Scientist: Which surface of this Pseudomonadota zeta toxin domain-containing protein does the nanobody cover?

Target: MTQPELWGIVGGNGAGKSTFYTTFLKPQGIPFINADVIAIEIDSENPEQASYDAAVIAGQQREHAIKQTQNFCFETVFSHPSKIDILALAKAAGYEINLVVIYLSDTEINKVRVRQRVSEGGHNVPDDKIESRIPRAHQNIATAVDLCDSVYIFDNSSFDNPFRRIATKEDGEVALHGDDTPEWVANLFN

Starting nanobody: EVQLVESGGGLVQPGGSLTLSCAASGFTFSSKGMAWYRQAPGKKRELVAAISSGGVTVYMDSVKGRFTISRDNAKNSVYLQMNSLRAEDTAVYYCARPGKWYLGVFSWGQGTLVTVSS

Colleague: Mostly strands, with adjoining helix and loop residues, where an aromatic patch and several acidic side chains meet the binder's CDR3 loop. All structures and outcomes here are computed, not measured. Numbering is sequential along each chain.

Scientist: What do K100G and V105L do to the binder?

Colleague: K100 forms salt bridges with target E5 and E96, rests against W7 and makes a backbone hydrogen bond to E170. V105 only grazes target R165, T168, A175 and H177. The variant ranks far lower than its parent, the best design so far, and has no reliable pose. Losing lysine's charge pairing is a plausible cause.

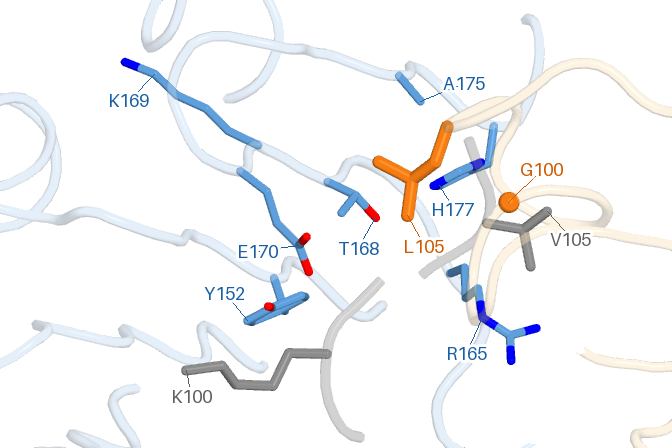
K100G and V105L are overlaid on the parent's pose near target E170 and H177, with old side chains gray, new ones orange and target residues blue. These views use one predicted model apiece and draw its polar contacts as dashes; a bond that most other predictions lack is treated as absent in the text.

Scientist: And R97K, K100Q and W101I?

Colleague: Besides K100's contacts, these involve R97's salt bridge to target E173 and W101's packing against target W7 and Q28. This comes out far behind, with no dependable placement. Position 97 stays positive, but losing a charge and a ring may be too costly.

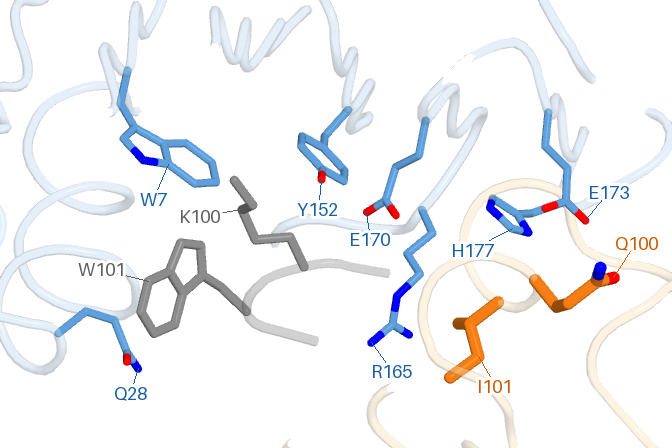
K100Q and W101I are overlaid on the parent's pose near target W7, Q28 and E170.

Scientist: What about P98G, L103F and G104A?

Colleague: L103 nestles among target W7, F20, F24, Y152 and F154, with a backbone hydrogen bond to R165. G104 brushes the target, and P98 makes no steady contact. The variant ranks lower. Its pose is uncertain, though removing proline and relocating glycine could alter the loop's shape.

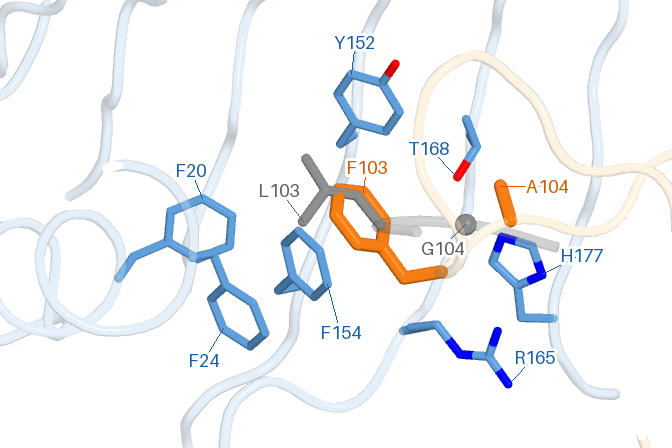
L103F and G104A appear with target F20, F24, Y152 and F154.

Scientist: K100G, W101D and G104K?

Colleague: K100 and W101 both lean on target W7, while G104 skims target Y152, R165, T168 and H177. The prediction puts this far behind, without a clear pose. Lost salt bridges and aromatic packing probably hurt, and lysine may not fit where glycine sits.

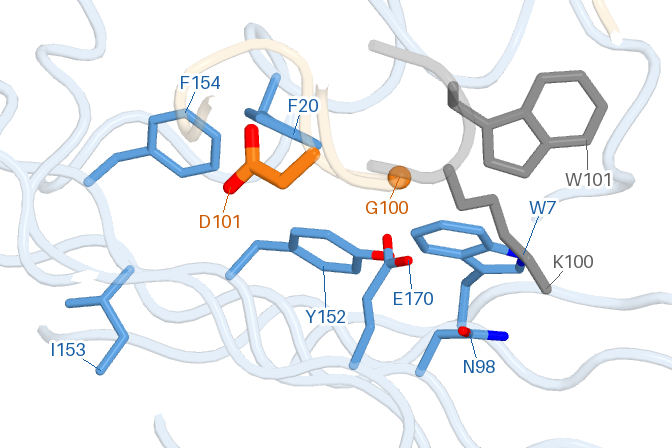
W101D and K100G are overlaid on the parent's pose near target W7, Y152 and E170.

Scientist: How does R97N with F106T fare?

Colleague: R97 pairs with target E173, and F106 lies against target T168, E170, E173 and A175. It ranks much lower. No convincing pose emerges, perhaps because shorter, neutral side chains give up two holds on the same stretch.

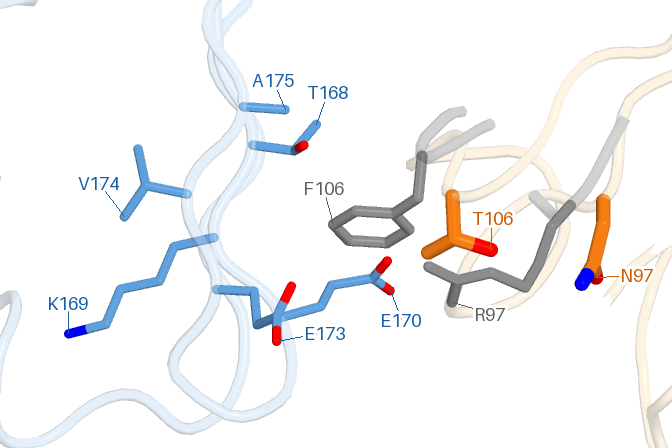
F106T and R97N appear with target T168, E173 and A175.

Scientist: Y102L and V105E?

Colleague: Y102 makes a backbone hydrogen bond to target R165, which V105 grazes. The pair comes out far behind and cannot be placed reliably. Glutamate may be unwelcome on this already acidic surface.

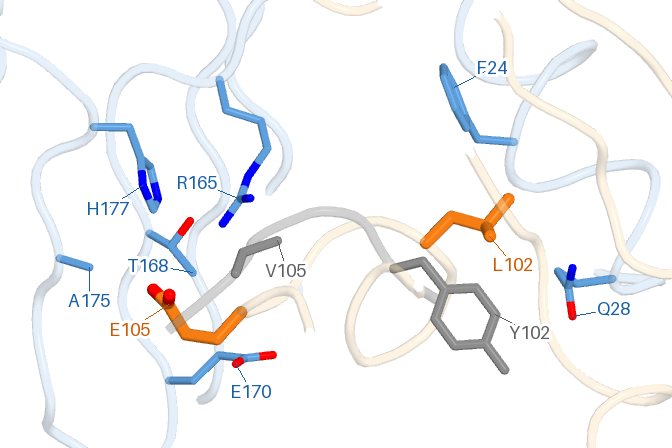
V105E and Y102L appear with target F24, R165 and E170.

Scientist: Suppose R97T is combined with L103Y.

Colleague: R97 supplies the bridge to target E173, and L103 fills the aromatic patch. This ranks far lower, its pose unresolved. The charge pair is forfeited, and burying tyrosine's hydroxyl could add a penalty.

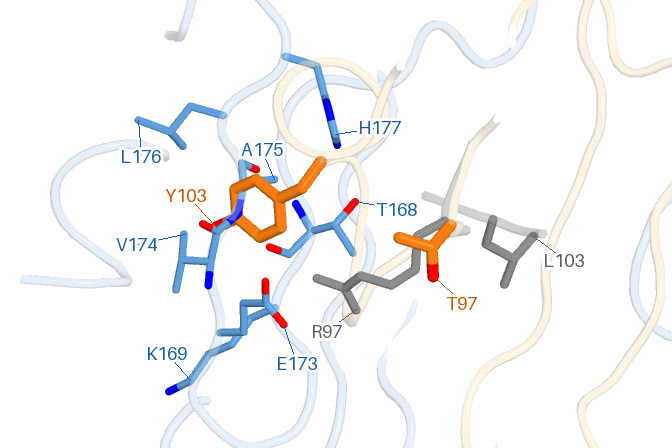
L103Y and R97T are overlaid on the parent's pose near target T168, E173 and H177.

Scientist: What about W101N with L103F?

Colleague: W101 contacts target W7 and Q28, and L103 occupies the aromatic patch. The variant ranks higher and becomes the parent. N101 still touches W7, F103 keeps leucine's contacts, and F106 gains target V174, although K100 loses target E5 and W7. Phenylalanine may suit its aromatic neighbours, but neither substitution can be credited alone.

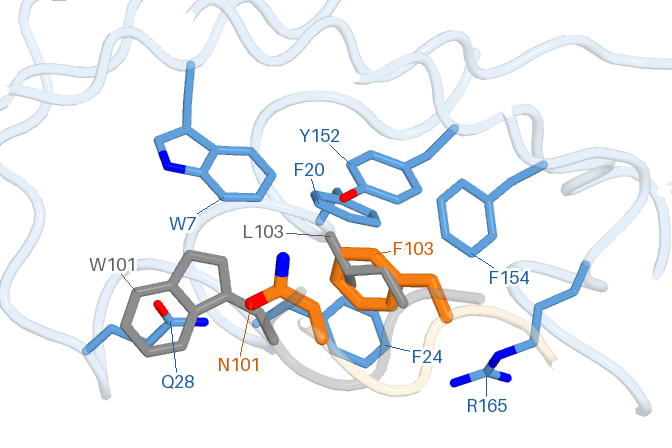
L103F and W101N appear with target W7, F20, F24 and Y152.

Scientist: And N101H with Y102L?

Colleague: N101 rests on target W7, and Y102 has its backbone bond to target R165. This comes out behind. H101 keeps W7 and hydrogen-bonds to target E96, but L102 has no steady contact. The pose shifts, and F103's backbone bond to R165 passes to V105. An aromatic residue at 102 may help keep the loop aligned.

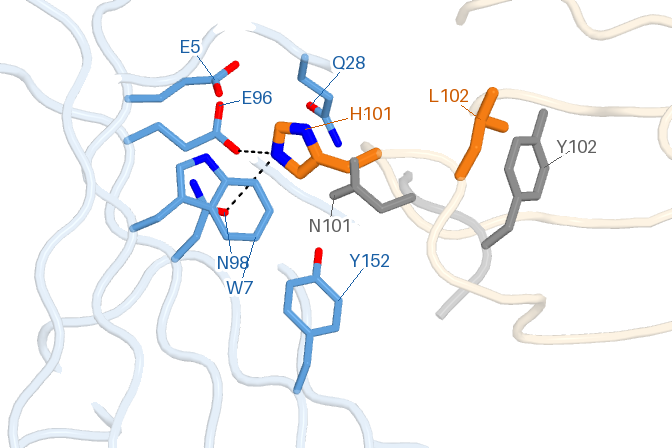
N101H and Y102L appear with target W7, Q28 and E96.

Scientist: R97S, V105D and F106L?

Colleague: R97 bridges to target E173, V105 brushes target A175 and H177, and F106 covers target T168, E170 and E173 through A175. The variant ranks far lower, with no trustworthy pose. Removing a positive charge and adding a negative one probably suits this acidic stretch poorly.

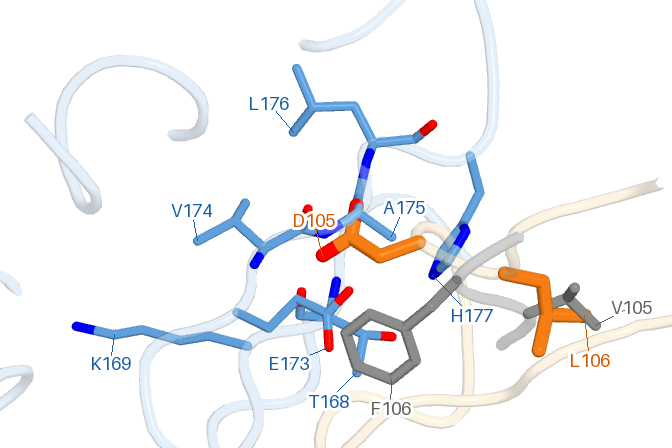
F106L and V105D are overlaid on the parent's pose near target E173, A175 and H177.

Scientist: How about N101Y, Y102F and F103L?

Colleague: These residues engage target W7, R165 and the aromatic patch, respectively. The combination comes out ahead and is carried forward. Y101 meets target W7 and Q28 and hydrogen-bonds to E5, while F102 and L103 keep their predecessors' contacts. K100 regains target E5 and W7, so the gain may come from that region.

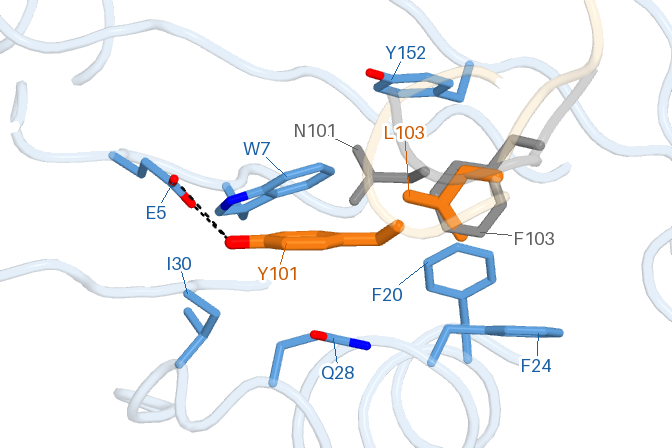
F103L and N101Y appear with target E5, W7, F24 and Q28.

Scientist: G99K, L103V and V105S?

Colleague: G99 lightly contacts target E170, L103 sits in the aromatic patch, and V105 skims the strands. This ranks far lower. K99 forms a salt bridge with target D171, S105 hydrogen-bonds to E170, and V103 keeps leucine's partners. However, R97 loses its bridge to target E173, and K100 its bonds to target E5 and E170. The new contacts apparently fail to compensate, and valine may fill the patch less well.

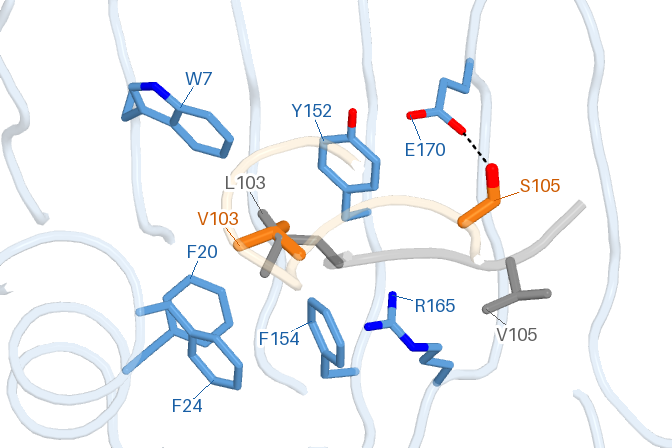
L103V and V105S appear with target F20, Y152 and E170.

Scientist: What happens with T57I and P98G?

Colleague: Neither T57, in CDR2, nor P98 touches the target steadily. The variant comes out far behind. The replacements make no steady contact either. Binder K32 gains bridges to target E170 and D171, and S52 a hydrogen bond to target Q28, while K100 loses its backbone bond to E170. These contacts hardly explain the drop; glycine may loosen CDR3.

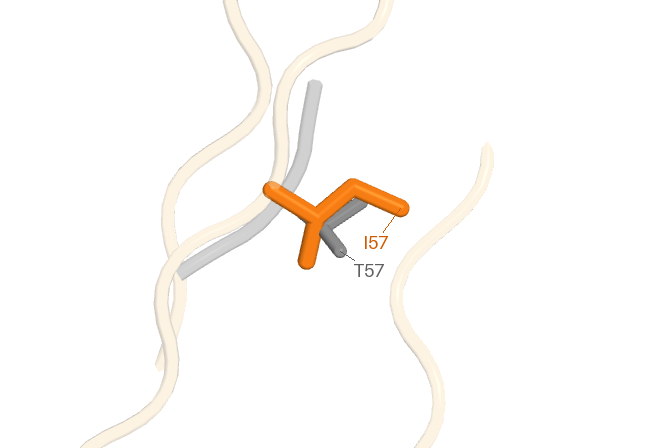
T57I is shown with the parent overlaid on the new pose and no target residue near enough to draw.

Scientist: K100N with Y101L?

Colleague: Both old residues contact target E5 and W7, with K100 also reaching target E96 and E170, and Y101 target Q28. It ranks much lower and lacks a reliable pose. As with other replacements of K100, the missing positive charge is a likely contributor.

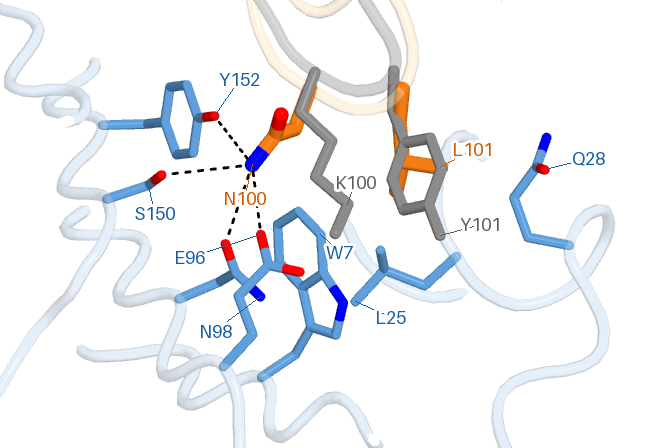
K100N and Y101L appear with target W7, Q28 and E96.

Scientist: And Y101N with S107E?

Colleague: Y101 engages target E5, W7 and Q28, while S107 has no steady partner. This ranks higher and becomes the parent. N101 packs against target Y152 and hydrogen-bonds to it, while E107 sits near the like-charged target E173. K100 loses target E5 and W7, and L103 loses target F154. In the framework, Q39 and G42 gain hydrogen bonds to target N161 and D160, respectively, and K44 meets target T23. That broader footprint may outweigh the losses.

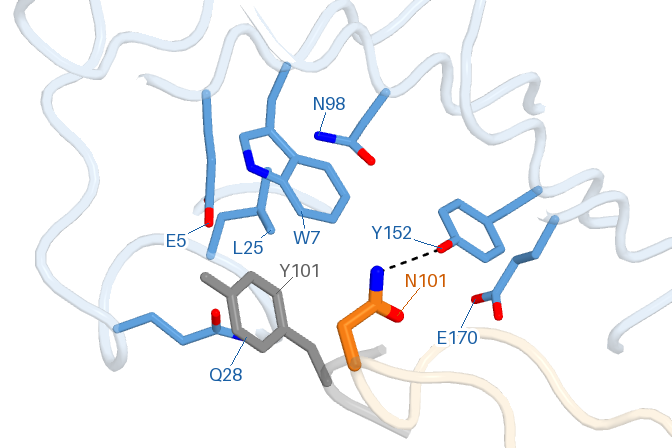
Y101N appears with target E5, W7 and Y152.

Scientist: Which design is best overall?

Colleague: That one, which differs from the start by W101N, Y102F and S107E. It ranks far higher than the start, with a confidently predicted interface.

Its sequence: EVQLVESGGGLVQPGGSLTLSCAASGFTFSSKGMAWYRQAPGKKRELVAAISSGGVTVYMDSVKGRFTISRDNAKNSVYLQMNSLRAEDTAVYYCARPGKNFLGVFEWGQGTLVTVSS

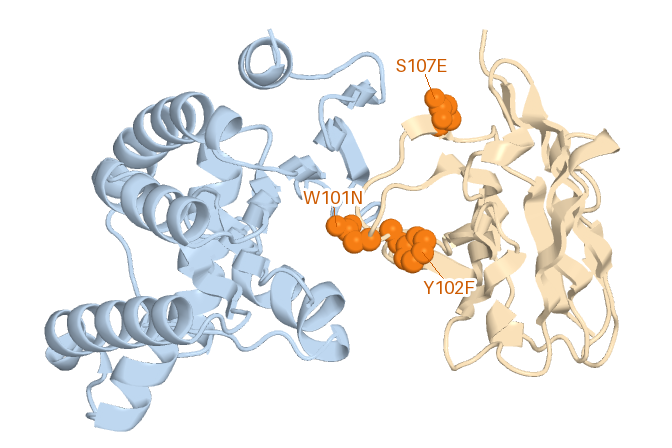
The final complex shows the target pale blue and the binder pale orange, with side chains that differ from the start as orange spheres.

Scientist: What does this target want from a binder?

Colleague: Substitutions always come in groups here, so individual preferences are inferred. The predictions favor positive R97 and K100 facing target E173 and E96, leucine or phenylalanine at 103 in the aromatic patch, and F106 across the strands near target A175. They also favor an aromatic residue at 102, with backbone hydrogen bonds from 102 and 103 to target R165. Position 101 accommodates asparagine or tyrosine, depending on context, and framework contacts may add support.

They disfavor variants that neutralize 97 or 100, shrink F106, put valine or tyrosine at 103, make V105 polar or acidic, or replace P98 or G104, which probably shape the loop.